# Designing a minibinder against toxin RelG

Target, toxin RelG from Bacillota: MRYNVVFSKTALKQLKKMDNYTKLMLVNWIEKNLGNCEDPRIYGKALKGNLKNQWRYRVGDYRILCNIEDDKLIILVINVGHRREIYK

Starting binder: MSELERLRERLREAFRKFLKAYGEASEAERKRVEEEYGKELRKAYSEFYKAVKKKRGKEVKPYRAAYNFYRNQLELIFGPSFKLPPPLPQ

The two are predicted to dock like this:
């Protein structure tokens, strides 16, 4: 069973504002590690508590926040941003 | 391996090769990289689009998601000037 990545409108707007180097780095990471993956949870951590569907990934100074929809095999990218702008 | 799966893998390989070459290239080299690697990428993308567009039903949904995923990434990197077929509806 393999997952697909879907970007939210919010995540696309956030990525569009980034410089090309940052976009290339994040796009590469997402495609390589999440695109068509079998286990999306390996590369990240639960956002909080024991909720298994809200996941975050760390890519350098950036964070990718996702909702994992196991019934649809979808990784929905909700937010992408610099660690200082997403949390503290 | 199904035809859709084979085409998706072709697109994935072409995408990775193109982006790696593009990211490693200097500004002076990027037009050459787009021409050299962009041919296969556009061909793989176009063939996948055509195959996915023809099909209906639940089995095609993962491939529509994959198509839109690669389209979104290419548009993010290159903007609207990178000629791409339209997004596919859900």
């Amino acid at each position: 069973m393999r997952y697909n990545v879907v970007f939210s409108k919010t995540a696309l707007k956030q990525l569009k504002k980034m410089d090309n180097y940052t976009k290339l780095m994040l796009v590469n990471w997402i495609e390589k590690n999440l695109g068509n993956c079998e286990d999306p949870r390996i590369y990240g951590k639960a956002l909080k508590g024991n909720l298994k569907n809200q996941w975050r990934y760390r890519v350098g100074d950036y964070r990718i926040l996702c909702n994992i929809e196991d019934d649809k095999l979808i990784i929905l990218v909700i937010n992408v941003g610099h660690r200082r702008e997403i949390y503290k | 391996m199904s035809e859709l799966e084979r085409l998706r893998e072709r697109l994935r390989e072409a995408f990775r090769k193109f982006l790696k070459a593009y990211g490693e290239a200097s500004e002076a080299e990027r037009k050459r990289v787009e021409e050299e690697y962009g041919k296969e990428l556009r061909k793989a993308y176009s063939e996948f689009y055509k195959a996915v567009k023809k099909k209906r039903g639940k089995e095609v949904k993962p491939y529509r998601a994959a198509y839109n995923f690669y389209r979104n990434q290419l548009e993010l990197i290159f903007g609207p000037s990178f000629k791409l077929p339209p997004p596919l509806p859900q």

All structures and binding outcomes here were computed from models of the complex, not measured.

## 1. R8Q, L19F and R30L

In the binder's first helix, R8 hydrogen-bonded to target N36, while L19 grazed target L24, V27 and N28. R30, in the second helix, brushed target L24.

Predicted affinity fell sharply, so the starting design remained the running best. F19 settled against target V27 and N28, but Q8 lost the hydrogen bond, and binder Y70 lost its bond to target E31. Those losses may have outweighed the added packing.

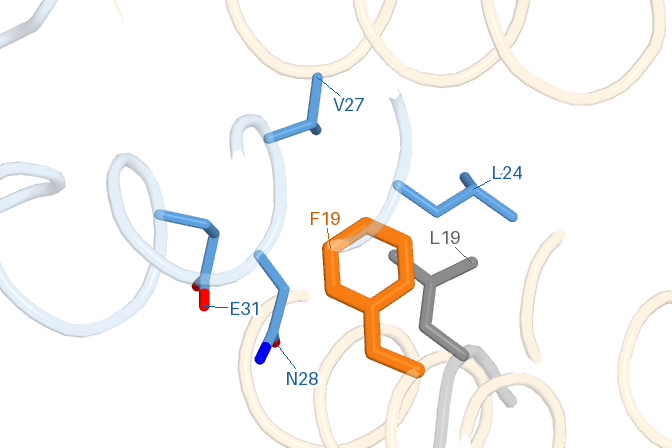
The L19F swap beside target L24, V27, N28 and E31, with the old side chain gray, the new one orange and target residues blue. The close-ups each come from a single predicted structure, whose polar contacts are dashed; some don't hold up in repeat predictions, and the text doesn't count them.

## 2. Y22W and F69L

Binder Y22, in the first helix, rested on target L24. F69, in the third, lay against target V5, F7, I30, E31 and G35.

This variant ranked far worse and was dropped. The binder shifted, bringing W22 to target L15, K16, K23 and V27, and L69 to target K72 and I74. Leucine may have been too small to anchor the original site, though the bulkier tryptophan could also have forced the move.

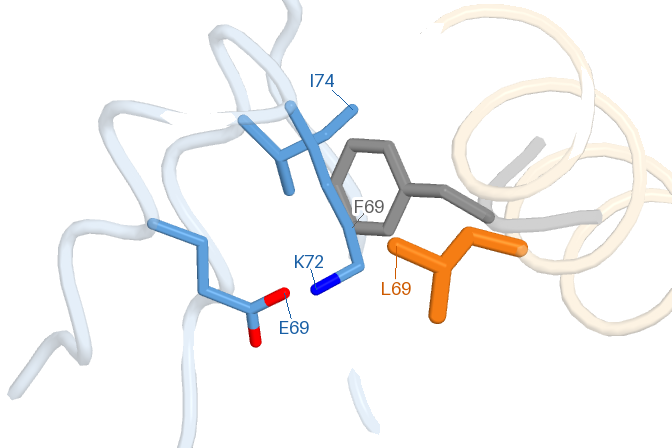
F69L near target E69, K72 and I74, with the old binder superimposed on the new pose.

## 3. E24K

Binder E24, in the first helix, had no lasting contact with the target.

Predicted binding was essentially unchanged, and the swap was not kept. K24 also stayed clear of the target, which probably explains why reversing the charge mattered so little.

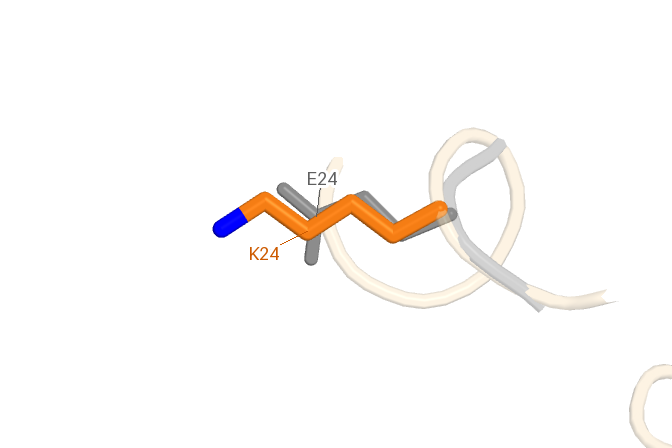
E24K, with no target residue near enough to draw.

## 4. R16K and L76V

Binder R16, in the first helix, formed a salt bridge with target E31. L76, in the third, nestled against target L12, L15 and K16, with a backbone hydrogen bond to target K23.

The variant ranked level with the running best, which stayed in place. K16 of the binder only skimmed target E31, while V76 kept the backbone bond and touched target L15 and K23. A new salt bridge from binder E75 to target K16 may have offset the lost one.

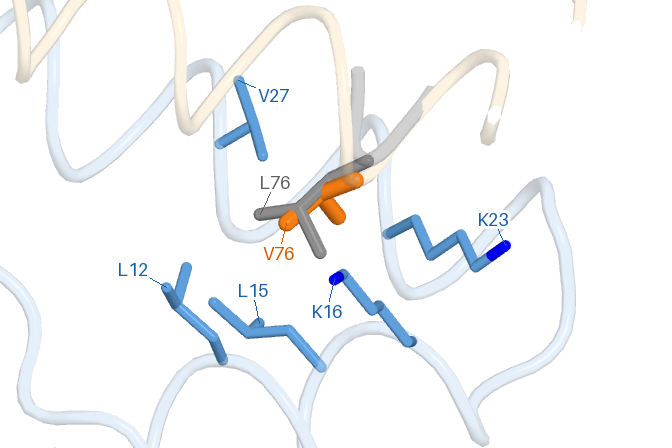
L76V among target L12, L15, K16, K23 and V27.

## 5. Y70Q and L76A

In the binder's third helix, Y70 leaned on target E31 and hydrogen-bonded to it. L76 covered target L12, L15 and K16.

The calculation strongly disfavored the pair, and neither was kept. Q70 still bonded to target E31, but A76 hardly reached target K16, and the binder slid, breaking its R16 salt bridge. Alanine probably left too little nonpolar surface where valine had sufficed, although losing the tyrosine ring may have contributed.

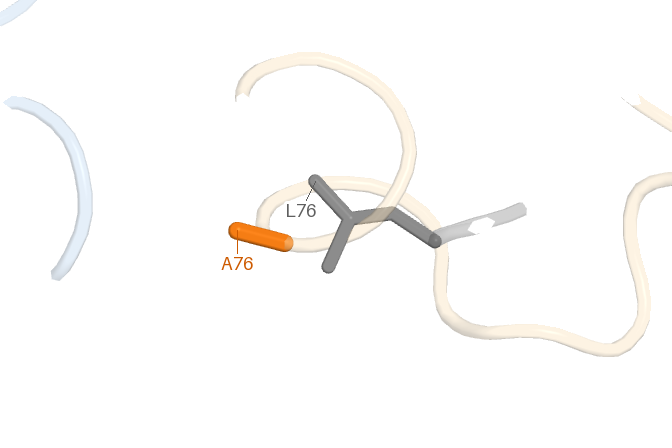
L76A with the old binder overlaid on the new pose and no target residue in drawing range.

## 6. R12M, R16I and I77N

Binder R12, in the first helix, grazed target E31, with which R16 formed its salt bridge. I77, in the third helix, sat on target L24 and V27.

The variant underperformed badly in silico and was discarded. The binder adopted a different pose, with M12 on target L24 and N28, I16 on target K23 and L24, and N77 faintly touching target V6 and F7. Removing both a charge pair and a hydrophobic contact plausibly undermined the original arrangement.

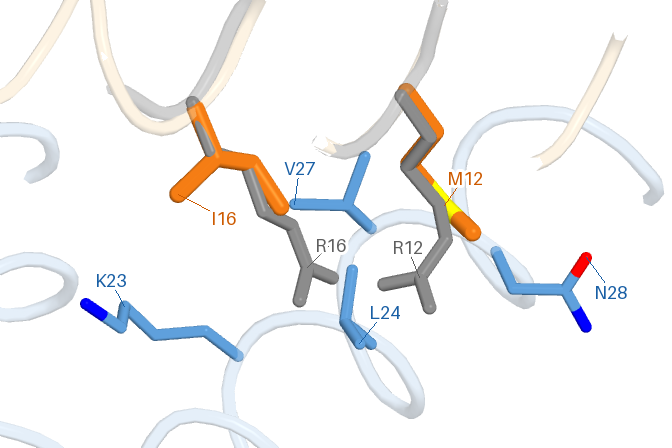
R16I and R12M near target K23, L24, V27 and N28, with the old binder superimposed on the new pose.

## 7. F15M and Y70H

The binder's F15 and Y70 pressed on target E31 from the first and third helices, with Y70 adding a hydrogen bond.

These swaps were predicted to weaken binding greatly and were rejected. The model could not place the binder reliably, so no new contacts could be read. The large rings around target E31 may have been needed to seat the helices.

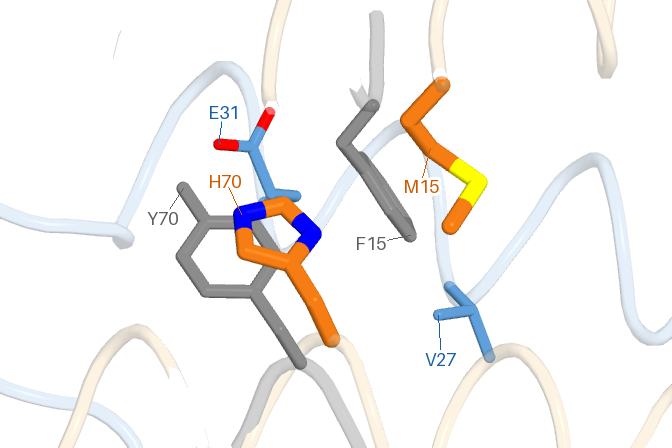
Y70H and F15M with target V27 and E31.

## 8. R16E, P62S and F69N

Binder R16 paired with target E31, and F69 covered the patch around target V5, F7 and I30. P62, in the third helix, made a backbone hydrogen bond to target N4.

The variant ranked far below the running best and was set aside. No dependable binding geometry emerged. Glutamate could have repelled target E31, and asparagine would suit the nonpolar patch poorly, but the effects could not be separated.

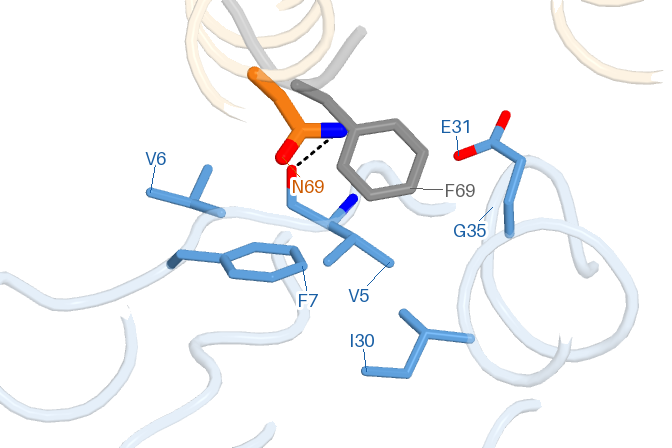
F69N with target V5, V6, F7, I30, E31 and G35.

## 9. R30L, P62N and Q73L

Binder R30 brushed target L24, and the backbone of P62 bonded to target N4. Q73, in the third helix, lay against target F7 and V27.

Predicted affinity rose, and all three swaps entered the running best. L73 touched target F7, V27 and E31, N62 preserved the backbone bond, and L30 made no stable contact. Binder R8 lost its hydrogen bond to target N36. A leucine between nonpolar side chains was a plausible source of the gain, though it was not tested alone.

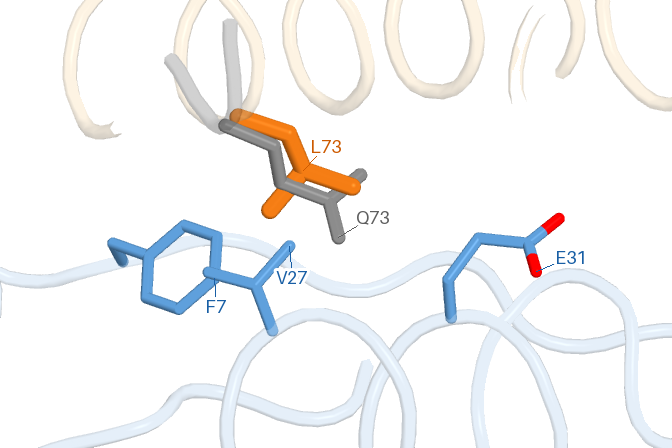
Q73L beside target F7, V27 and E31.

## 10. R12N, A65Y and I77N

Binder R12 skimmed target E31. In the third helix, A65 sat against target N4, and I77 against target L24.

The calculation heavily disfavored this variant, leaving variant 9 in the lead. Yet N12 hydrogen-bonded to target E31, Y65 reached target N4, V6 and I74, and N77 still touched target L24. The contacts alone did not explain the drop, although a polar amide against leucine may have been costly.

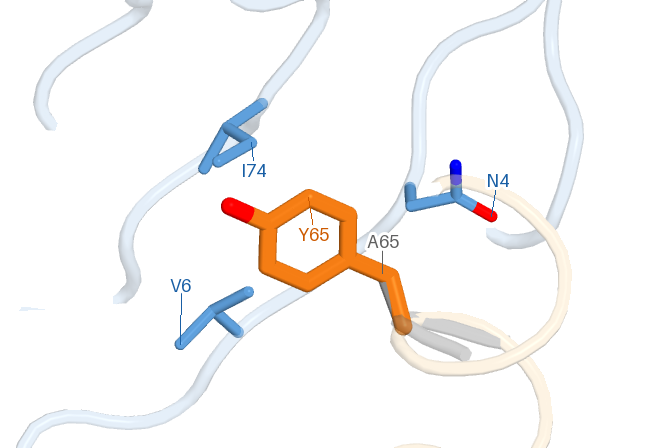
A65Y near target N4, V6 and I74.

## 11. R8H and R16Y

Binder R8 now rested against target N36, while R16 retained its salt bridge to target E31.

Binding was predicted to weaken markedly, so neither swap survived. H8 still touched target N36, joined by binder R12, but Y16 lost hold of the target. The missing positive charge near target E31 was the likelier cause, consistent with the earlier tolerance of lysine.

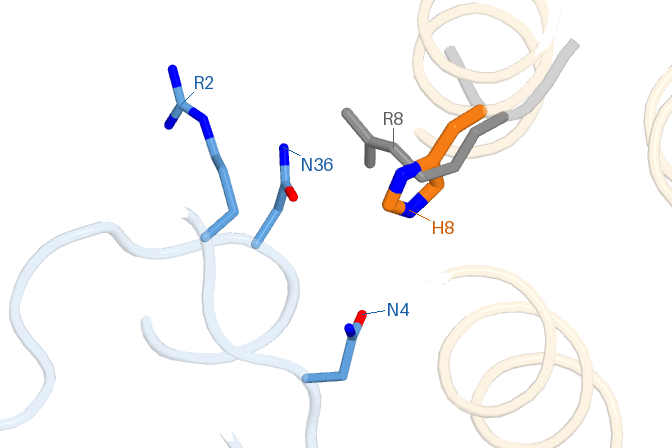
R8H near target R2, N4 and N36.

## 12. N62T and F69Y

Binder N62 bonded through its backbone to target N4, and F69 lay across target V5, F7, I30, E31 and G35.

The ranking hardly moved, and the running best stood. T62 kept the backbone bond. Y69 stayed on target V5 and F7 and hydrogen-bonded to E31, but gave up target I30 and G35. The retained ring probably preserved the anchor, with polar bonding making up for lost packing.

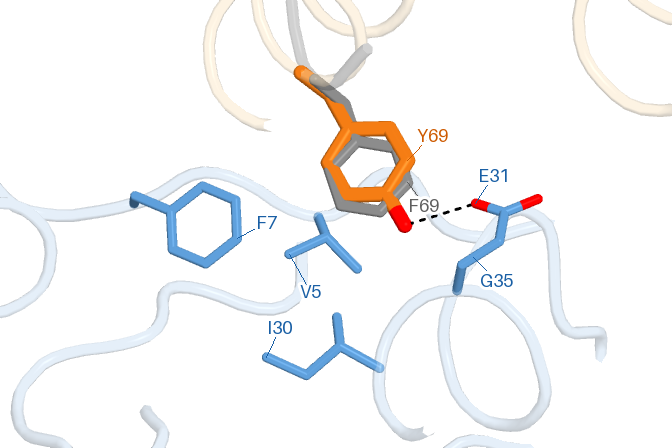
F69Y among target V5, F7, I30, E31 and G35.

## 13. N62T and Y67A

Binder N62 supplied the backbone bond to target N4, whereas Y67, also in the third helix, had no persistent target contact.

This variant outperformed the running best in silico, and both swaps were carried forward. T62 maintained the bond, and A67 remained out of contact, so the contacts offered no explanation. Alanine may have stabilized the helix, but neither swap was tested alone.

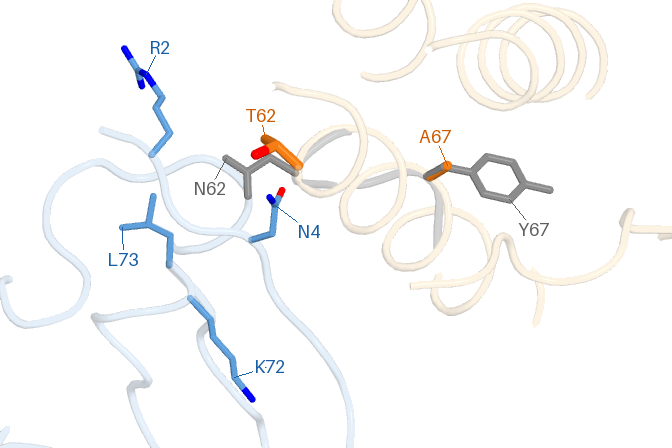
N62T and Y67A with target R2, N4, K72 and L73.

## 14. I77F

Binder I77, in the third helix, rested on target L24.

The swap was predicted to strengthen binding and joined the running best. F77 spread across target K23, L24 and V27. Its broad ring probably buried more nonpolar surface, in keeping with the poor showing of both variants that carried asparagine here.

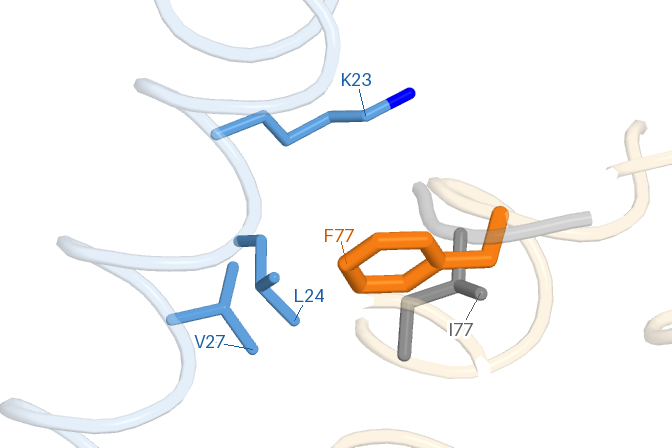
I77F against target K23, L24 and V27.

## 15. L19K, Y22R and L73I

Binder L19 touched target L24 and N28, while Y22 lay on target N20 and L24 and hydrogen-bonded to N20. L73 contacted target F7, V27 and E31.

Predicted affinity dropped steeply, and variant 14 held its place. Binder K19 and R12 formed salt bridges with target E31, but R16 lost its own. Both K19 and R22 left target L24, and I73 left target F7. The new charge pairs apparently could not replace that hydrophobic packing.

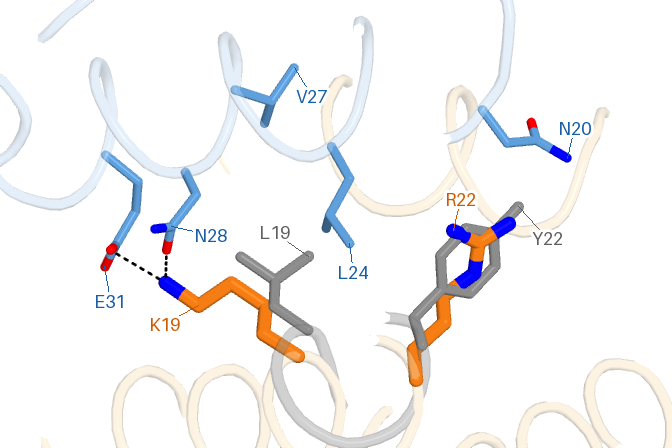
L19K and Y22R near target N20, L24, V27, N28 and E31.

## 16. F15N and L30F

Binder F15 lay against target V27 and E31, while L30, in the second helix, grazed target N20.

The pair ranked much worse and was abandoned. F30 likewise only grazed target N20, but N15 lost target V27 and scarcely reached E31. Binder Y22 also slipped off target L24. The ring at position 15 probably supported the surrounding contacts.

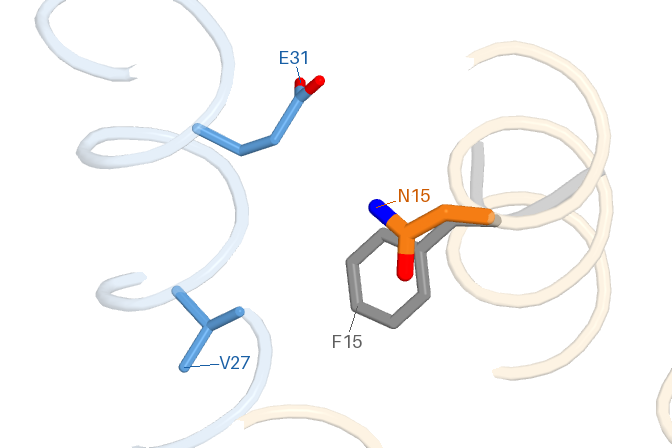
F15N beside target V27 and E31.

## 17. R16D and F69E

Binder R16 balanced the charge of target E31, and F69 filled the adjoining nonpolar patch.

The variant fell far short of the running best in silico and was not retained. D16 disengaged, while E69 kept contact with target V5 but put a negative charge near target E31. Binder F15 and Y70 also lost interactions with that glutamate. Repulsion and the missing ring probably both contributed.

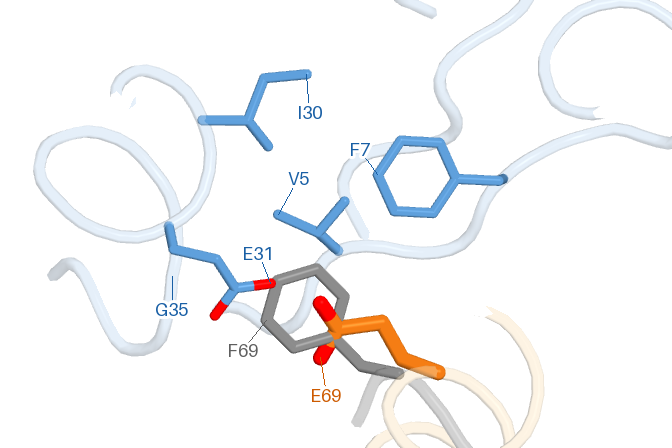
F69E among target V5, F7, I30, E31 and G35.

## 18. L30R

Binder L30 made only glancing contact with target N20.

Restoring the original arginine left predicted affinity about the same, so leucine stayed. R30 rested against target N20 without evident benefit, suggesting that R30L had contributed little to variant 9.

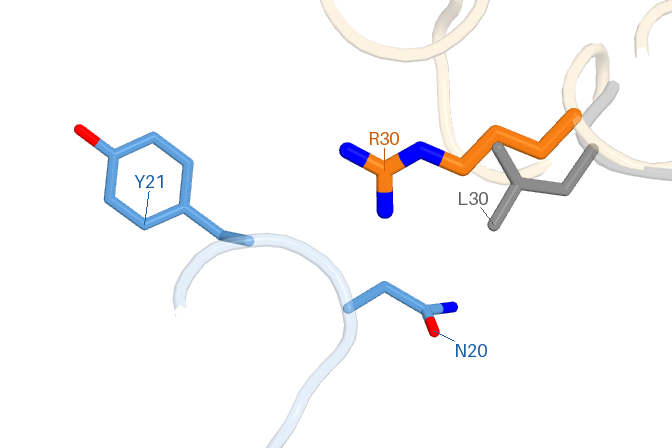
L30R near target N20 and Y21.

## 19. S81D

Binder S81, in a loop after the third helix, made no sustained contact with the target.

The calculation showed no real preference, and serine was retained. D81 also stayed away from the target, probably too far for its charge to matter.

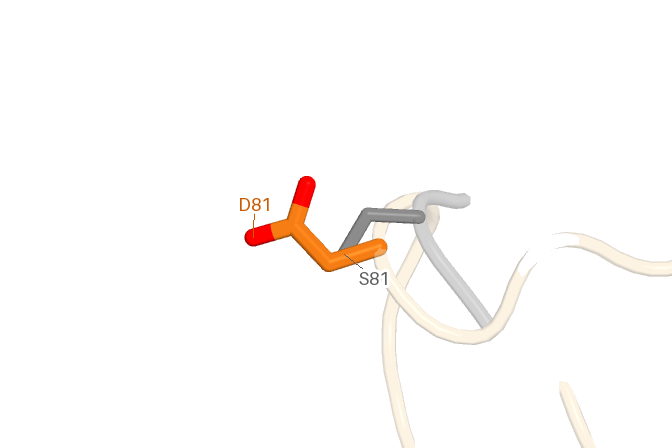
S81D, with no target residue close enough to show.

## What the target wants from a binder

Variant 14 was the overall best, carrying R30L, P62T, Y67A, Q73L and I77F. It ranked far better than the start, and its interface was modeled with confidence.

Final binder: MSELERLRERLREAFRKFLKAYGEASEAELKRVEEEYGKELRKAYSEFYKAVKKKRGKEVKTYRAAANFYRNLLELFFGPSFKLPPPLPQ

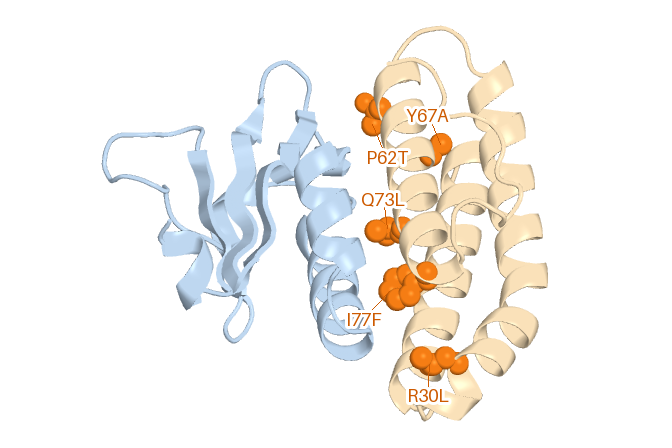
The whole final complex, with the target pale blue, the binder pale orange and side chains that differ from the start as orange spheres.

The predictions favored a largely hydrophobic face on the binder's third helix. They preferred an aromatic ring at position 69 over target V5 and F7, leucine at 73 between target F7 and V27, and leucine or valine at 76 near target L15. Phenylalanine at 77, across target K23, L24 and V27, was the only improvement isolated as a single swap. Position 62 bonded to target N4 through its backbone and accepted several side chains.

Around target E31, the calculation favored binder F15 and Y70, together with a positive side chain at 16. Binder L19 and Y22 covered target L24, while positions 24, 30 and 81 tolerated single changes of charge.

The predictions argued against acidic residues near target E31, small or polar replacements for the hydrophobic anchors, and new salt bridges gained at the expense of packing. Most of these lessons came from combined swaps, so the role of each individual residue remained an inference.